A binder for this site on pyridoxamine 5'-phosphate oxidase faces a mixed chemical problem. The surface is built largely from loops and sets exposed tryptophans near acidic and basic side chains, so one small protein must accommodate both greasy and charged groups. The candidate is a helical minibinder of 86 residues.

Target sequence: MADAGKARDPETRASRPHMKGYGVPQVLEGILPWEWARERLSKSHNYWLMTVRPDCAPHAMPVWGIWLDEAWYCATEARSRKARNLAKNPTCVVCTENADEAVILEGVARLLAASEIPRQAYADYQTKYGWELGSTEGSVLFEVRPRLVFAMPEEEFPKGVTRWNFA

Starting binder: SELDKVFDRLMKVLDNEDGFFKMTKEERKAFLRKKMANKEIAEQVKAIMDQALKELPADELDGAEFQFNMFREVYQEQKEARAAAQ

Predicted complex (target, then binder):
């Protein structure tokens, strides 16, 4: 498994999104470090979760969530529209709440079995929201691993516009 | 809606049936802090929300989770404040 650590290093996979007509430079000077995005993914209080309905229409819902071990996690009622959407089509988008410093995560959700839930996820949810994972019988936890992440900073535009490829 | 009925019950426990939704976000947080400083009130609020998540129609659950979040945050804040005062 040589180079697995290198393949997971977001800094070596940073690039520009294809936005040349919007003044985004081709050179990498001014791109944001991955920590800029990680910090915002960690600190956002609410997130926008976009999912796909059975009829392919979009669904968007503000949700709670945590960033842990380079993945995003969201606890929600299994009977909810967002959870049913993800069960049928796990493709989703997660956005941090502050659009002035937007971080946009494109990823694939995975329903975690109770035995797969990281112990740290319990601690992090409790610290961030006071919410005890598993305290509601009908609740499930989704893990969303990023495939692509974009930083769209208003203040640092256009030089700060950055893309990280995890696929 | 069934969620409206849940909020009616919450407002009765909080003794504020007509004023809460006229408040700003910060006024609502301050109101909830004052009311849920009382442990018995806080636990009643939590119990109503927990039961609602079990019983609400599926189509109301996304909205309920979102709307309960402020109550949950204040519940935790006040629980920690009571623990620190012991």
């Amino acid at each position: 498994m040589a180079d697995a650590g290198k393949a997971r290093d977001p800094e070596t996979r940073a690039s520009r999104p294809h936005m040349k007509g919007y003044g985004v430079p081709q050179v990498l000077e001014g791109i944001l470090p991955w920590e800029w995005a990680r910090e915002r993914l960690s600190k956002s209080h609410n997130y926008w979760l976009m999912t796909v309905r059975p009829d392919c229409a979009p669904h968007a819902m503000p949700v709670w969530g945590i960033w842990l071990d380079e993945a995003w996690y969201c606890a929600t009622e299994a009977r909810s529209r967002k959870a049913r959407n993800l069960a049928k089509n796990p493709t989703c988008v997660v956005c941090t709440e502050n659009a002035d410093e937007a971080v946009i995560l494109e990823g694939v959700a995975r329903l975690l079995a109770a035995s797969e839930i990281p112990r740290q996820a319990y601690a992090d949810y409790q610290t961030k929201y006071g919410w005890e994972l598993g305290s509601t019988e009908g609740s499930v936890l989704f893990e969303v691993r990023p495939r692509l992440v974009f930083a769209m900073p208003e203040e640092e535009f256009p030089k700060g516009v950055t893309r990280w490829n995890f696929a | 809606s069934e969620l409206d009925k849940v909020f009616d019950r919450l407002m009765k426990v909080l003794d504020n049936e007509d004023g809460f939704f006229k408040m700003t976000k910060e006024e609502r947080k301050a109101f909830l802090r004052k009311k849920m400083a009382n442990k018995e009130i806080a636990e009643q609020v939590k119990a109503i929300m927990d039961q609602a998540l079990k019983e609400l129609p599926a189509d109301e659950l996304d909205g309920a989770e979102f709307q309960f979040n402020m109550f949950r945050e204040v519940y935790q804040e006040q629980k920690e404040a009571r623990a620190a005062a012991q």

All structures and effects on binding described here come from computation, not measurement. The binder approaches with helix 3, helix 4 and the loop between them. Each step makes one change to the incumbent, the best binder so far.

## Step 1: Asn69→Lys

Asn69→Lys, in helix 4, is predicted to diminish binding. Like asparagine, lysine rests against target Trp64, and it adds a hydrogen bond to target Asn46. Elsewhere, binder Lys54 gains contact with target Glu137, while binder Asp62 loses target Ser80. The new bond may not repay the cost of confining a long, charged side chain.

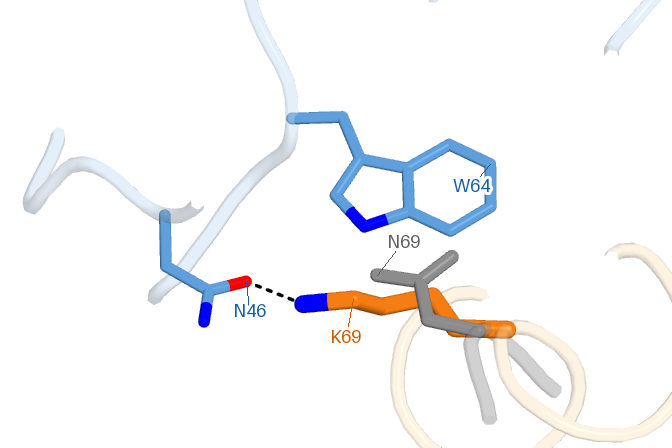
Asn69→Lys beside target Asn46 and Trp64, with the old side chain gray, the new one orange and target residues blue. Throughout, dashed lines are the polar contacts of just the one model drawn; the text counts only contacts that most of the models share.

## Step 2: Leu56→Gly

Leu56→Gly leaves predicted binding about the same, and leucine stays. This loop residue hydrogen-bonds to target Arg79 through its backbone, which glycine does equally well. The leucine side chain appears to add little to the interface.

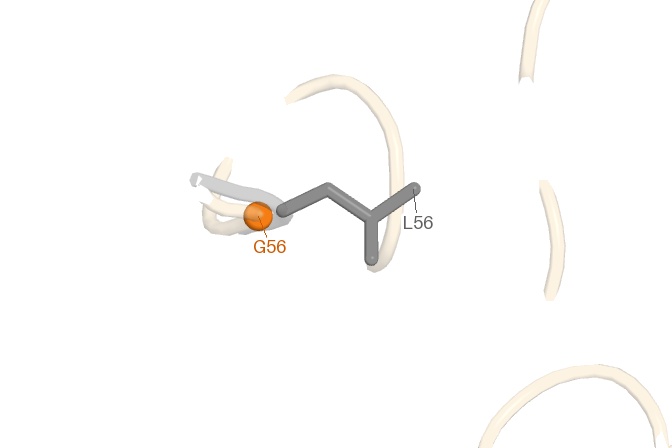
Leu56→Gly, with no target residue near enough to draw.

## Step 3: Leu53→Phe

Leu53→Phe, in helix 3, is computed to be unfavorable. Phenylalanine keeps leucine's contact with target Glu77, reaches target Thr136 and makes a backbone hydrogen bond to target Arg79. These gains do not explain the result, though a rigid ring may fit less comfortably than a branched chain.

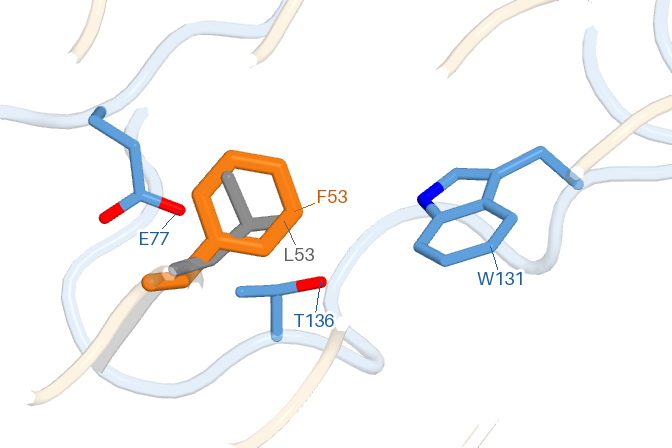
Leu53→Phe with target Glu77, Trp131 and Thr136.

## Step 4: Arg72→Lys

Arg72→Lys, in helix 4, is expected to enhance affinity and gives a new incumbent. Both side chains lie against target Trp64 and Trp131, and binder Tyr75 now meets Trp131 too. Lysine retains a positive charge, which suits aromatic faces, and its slimmer tip may let the helix settle more closely.

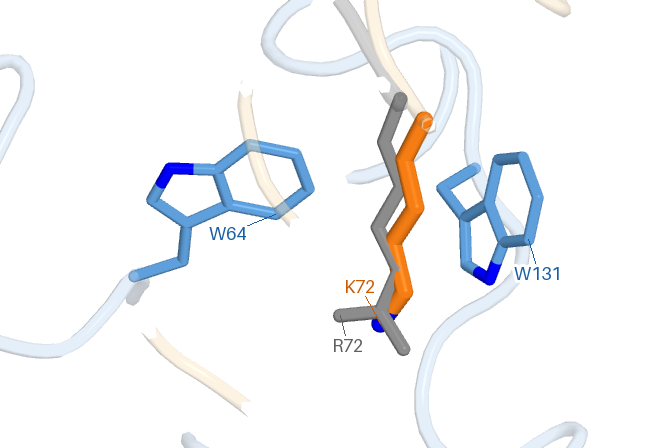
Arg72→Lys with target Trp64 and Trp131.

## Step 5: Asp50→Met

Asp50→Met is predicted to boost binding and is carried forward alongside Lys72. Aspartate at this helix 3 position has no consistent partner, whereas methionine reaches target Thr136. A flexible, nonpolar chain plausibly extends the buried surface, and removing a negative charge may also help near this partly acidic target loop.

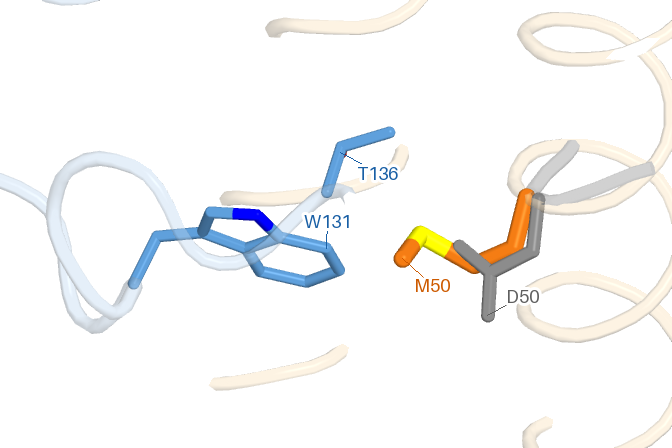
Asp50→Met with target Trp131 and Thr136.

## Step 6: Lys72→Arg

Lys72→Arg comes out behind in the prediction, so lysine remains. Arginine still touches both target tryptophans, but binder Ala58 loses contact with target Arg79. The preference seen in step 4 holds with Met50 present, suggesting that shape matters here as well as charge.

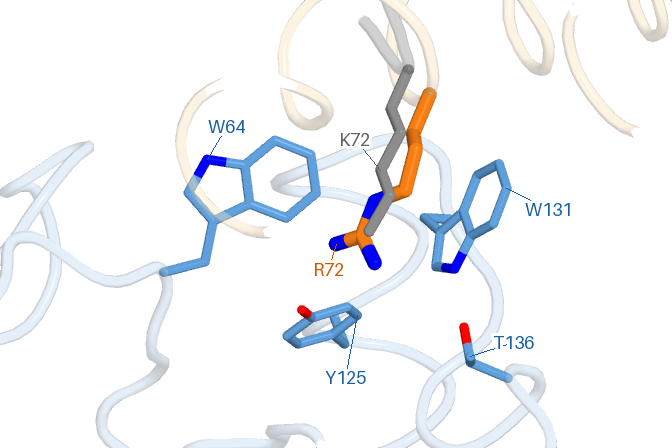
Lys72→Arg with target Trp64, Tyr125, Trp131 and Thr136.

## Step 7: Asp62→Val

Asp62→Val, in helix 4, is expected to reduce affinity sharply. Aspartate nestles against target Met61, Ser80 and Arg81, hydrogen-bonds to the backbone of Arg81 and Lys82, and forms a salt bridge with Lys82. Valine offers neither charge nor hydrogen-bond acceptors in its side chain, and the complex can no longer be modelled reliably.

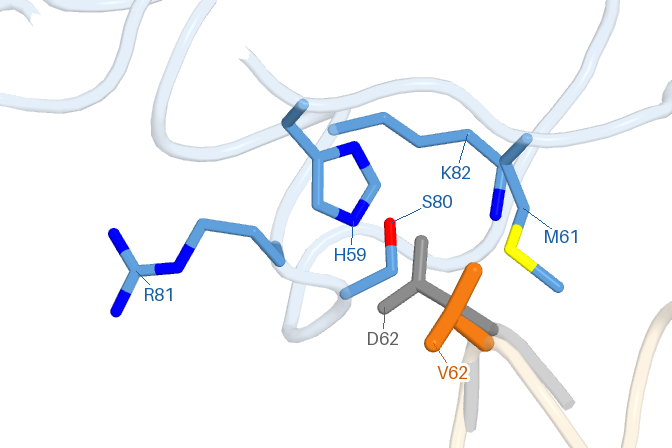
Asp62→Val with target His59, Met61, Ser80, Arg81 and Lys82.

## Step 8: Asp62→Ala

Asp62→Ala is also computed to be strongly unfavorable, again with no trustworthy placement of the binder. Alanine is small and suits a helix, so valine's branching is unlikely to be the whole problem. The shared loss is the carboxylate that engages the target's backbone and Lys82.

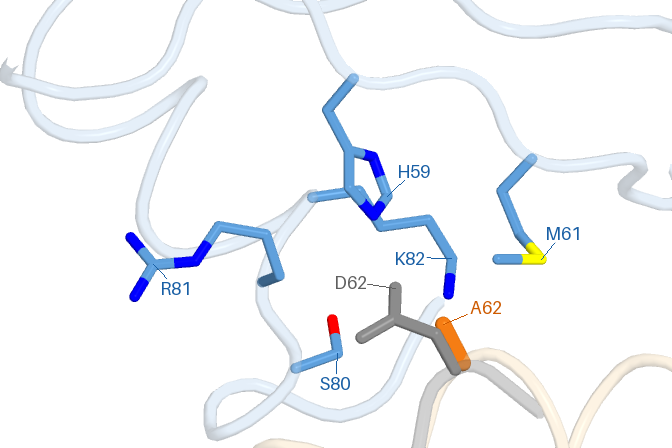
Asp62→Ala with target His59, Met61, Ser80, Arg81 and Lys82.

## Step 9: Lys72→Asp

Lys72→Asp is predicted to diminish binding. The short acid keeps target Trp131 but loses Trp64, and three other binder contacts disappear: Leu53 with target Thr136, Ala58 with target Arg79, and Tyr75 with Trp131. Aspartate probably lacks both the reach and the charge that suit these two rings.

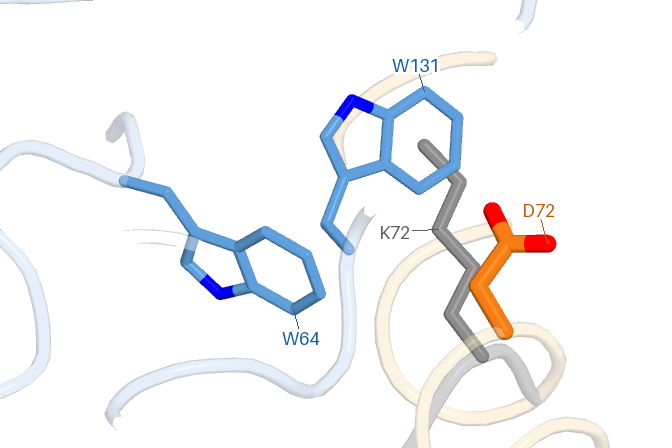
Lys72→Asp with target Trp64 and Trp131.

## Step 10: Leu53→His

Leu53→His comes out far behind in the prediction. Histidine preserves the incumbent's contacts with target Glu77, Thr136 and Arg79 and adds a hydrogen bond to Glu77, but neighboring binder Lys54 loses its backbone bond to Arg79. Together with step 3, this suggests that rings sit poorly here, a polar one perhaps costing more to bury.

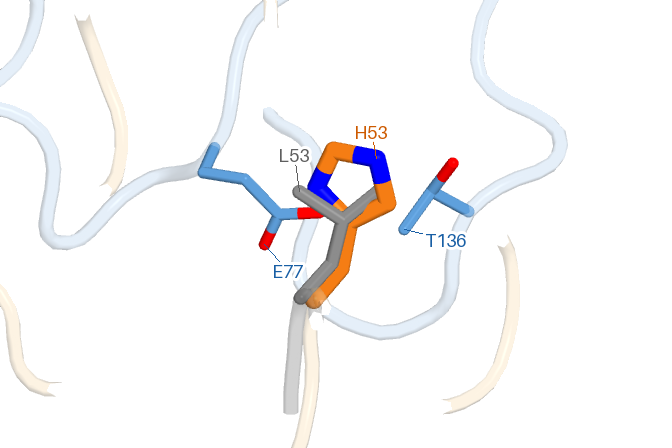
Leu53→His with target Glu77 and Thr136.

## Step 11: Glu55→Asp

Glu55→Asp makes no appreciable difference to predicted affinity and is not kept. Either acid at the end of helix 3 only grazes target Arg79, so shortening it gives up little. A new contact between binder Gln76 and target Trp131 brings no evident benefit.

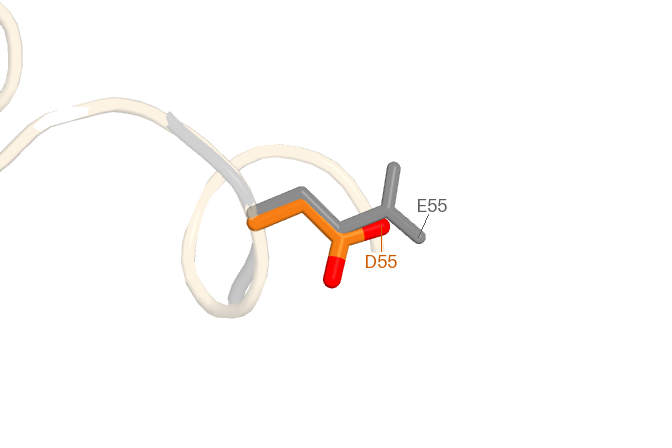
Glu55→Asp, with no target residue within drawing range.

## Step 12: Asp62→Ser

Asp62→Ser is predicted to diminish binding greatly. Serine still touches target Met61 and hydrogen-bonds to Lys82, but the salt bridge and the contacts with target Ser80 and Arg81 are gone. A neutral hydroxyl appears unable to do the carboxylate's several jobs.

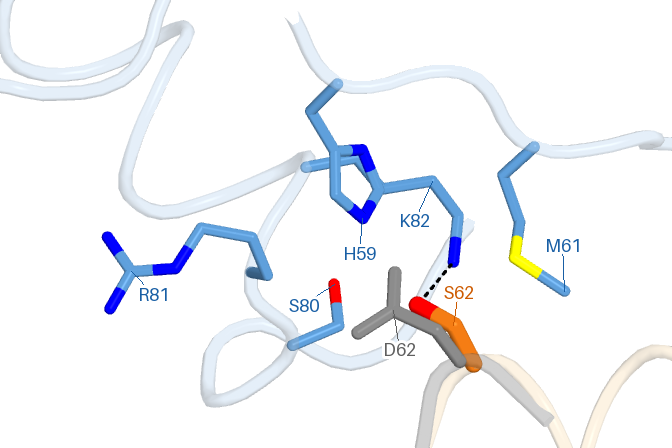
Asp62→Ser with target His59, Met61, Ser80, Arg81 and Lys82.

## Step 13: Gln76→Gly

Gln76→Gly, in helix 4, is computed to be favorable and joins Lys72 and Met50 in the incumbent. Glutamine lies against target Gly130, which glycine merely brushes. Less contact does not explain an improvement, especially as glycine usually destabilizes helices. Relief of crowding against the target loop is one possibility.

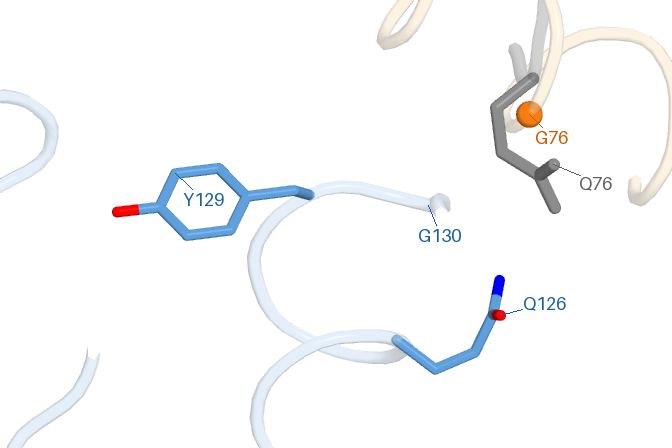
Gln76→Gly with target Gln126, Tyr129 and Gly130.

## Step 14: Asp62→Ser

Asp62→Ser, now made with Gly76 present, is expected to reduce affinity, though less severely than before. Serine again retains only the contact with target Met61 and a hydrogen bond to Lys82. These unchanged contacts do not account for the milder penalty, and aspartate stays.

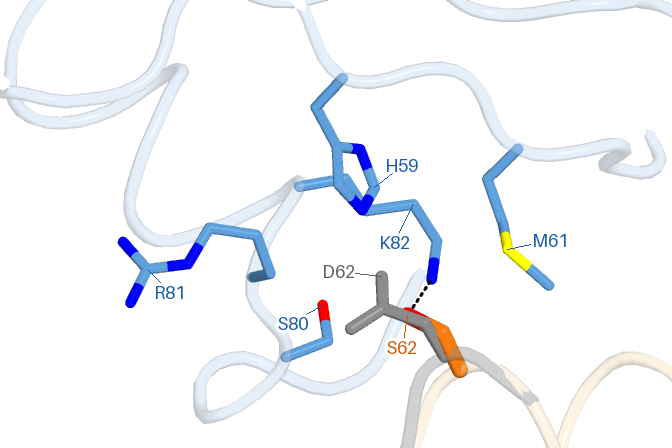
Asp62→Ser with target His59, Met61, Ser80, Arg81 and Lys82.

## Step 15: Lys72→Phe

Lys72→Phe comes out behind in the prediction. An aromatic ring might seem a natural partner for tryptophans, yet phenylalanine touches only target Trp131 and gives up Trp64. Spanning both seems to require a long, flexible, positively charged chain, with lysine fitting better than arginine.

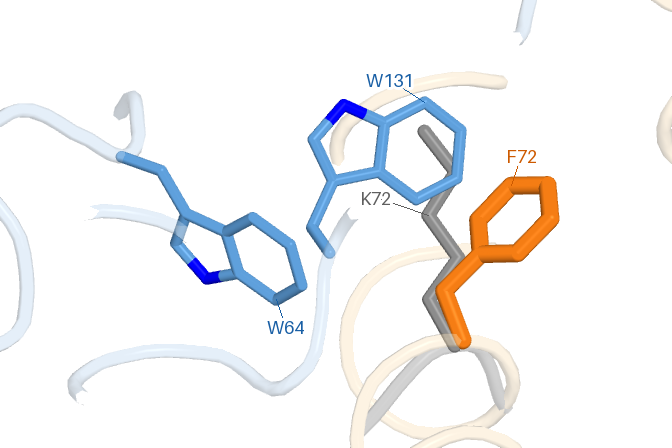
Lys72→Phe with target Trp64 and Trp131.

## Step 16: Glu65→Leu

Glu65→Leu, in helix 4, is computed to be unfavorable. Glutamate hydrogen-bonds to target Thr76 and the backbone of Glu77, and pairs with target Lys82. Leucine only rests against Glu77, a contact that binder Leu61 now loses. Those polar bonds apparently outweigh any repulsion between binder Glu65 and target Glu77.

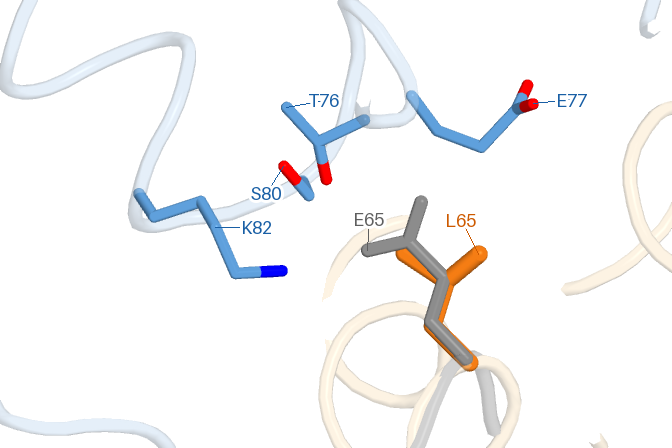
Glu65→Leu with target Thr76, Glu77, Ser80 and Lys82.

## Step 17: Leu56→Arg

Leu56→Arg is expected to reduce affinity substantially. The backbone bond to target Arg79 survives, but binder Leu53 loses target Glu77. Since glycine is tolerated here, the likely trouble is what arginine adds: its bulk or positive charge may disturb the loop near Arg79.

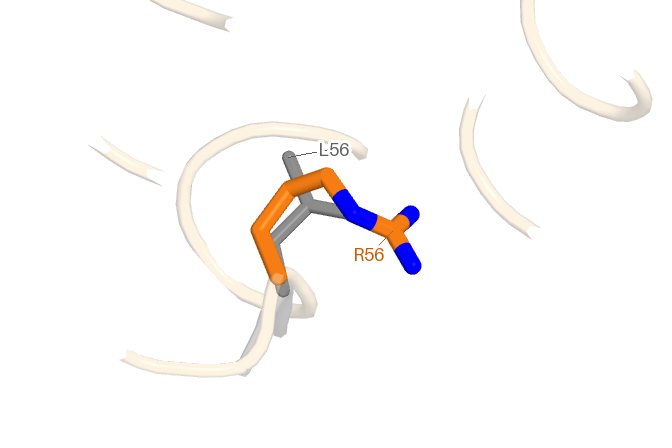
Leu56→Arg, with no target residue close enough to show.

## Step 18: Met49→Leu

Met49→Leu, in helix 3, is computed to be about neutral and is not adopted. Methionine's slight touch on target Trp131 disappears, while binder Met50 picks up contact with that ring. The exchange suggests that position 49 is peripheral to the interface.

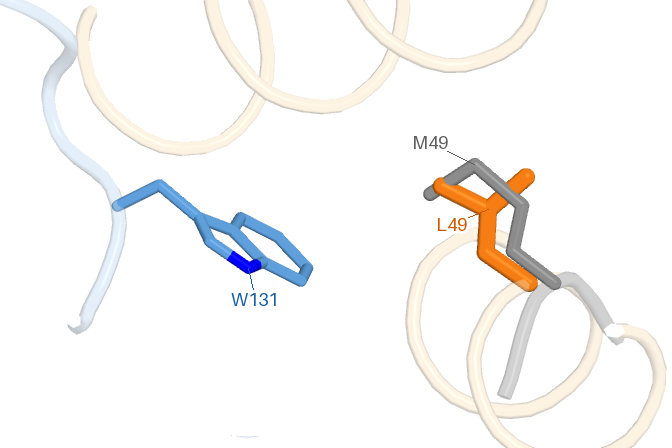
Met49→Leu with target Trp131.

## What the target asks of a binder

The best design combines Arg72→Lys, Asp50→Met and Gln76→Gly. It comes out far ahead of the starting binder in the prediction, and its interface is modelled with confidence.

Final binder: SELDKVFDRLMKVLDNEDGFFKMTKEERKAFLRKKMANKEIAEQVKAIMMQALKELPADELDGAEFQFNMFKEVYGEQKEARAAAQ

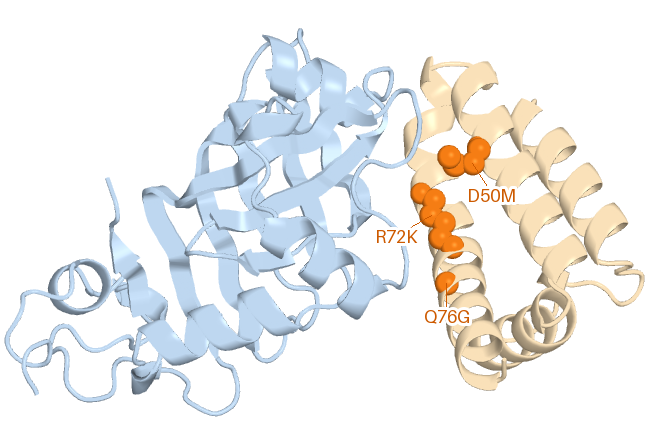
The final complex, with the target pale blue, the binder pale orange and side chains that differ from the start as orange spheres.

The predictions favor two acids on helix 4 as the polar anchor. Binder Asp62 engages the backbone of target Arg81 and Lys82, binder Glu65 bonds to target Thr76 and Glu77, and both pair with Lys82. Every uncharged replacement tried lowers predicted affinity, most severely at position 62.

At target Trp64 and Trp131, the predictions prefer lysine at binder position 72 to arginine, aspartate or phenylalanine, and asparagine at 69 to lysine. Binder Lys46 and Tyr75 also cover Trp131 in the final model. Nearby, they favor methionine at 50, reaching target Thr136, and glycine over glutamine at 76.

Target Arg79 is held by the backbone of binder residues 53, 54 and 56. Here the predictions favor leucine at 53 and tolerate leucine or glycine at 56, while arguing against rings at 53 and arginine at 56. Conservative changes at 49 and 55 matter little. Across this surface, extra contacts alone do not ensure better predicted binding, and the predictions favor side chains that fit while leaving the acidic anchor and the backbone bonds intact.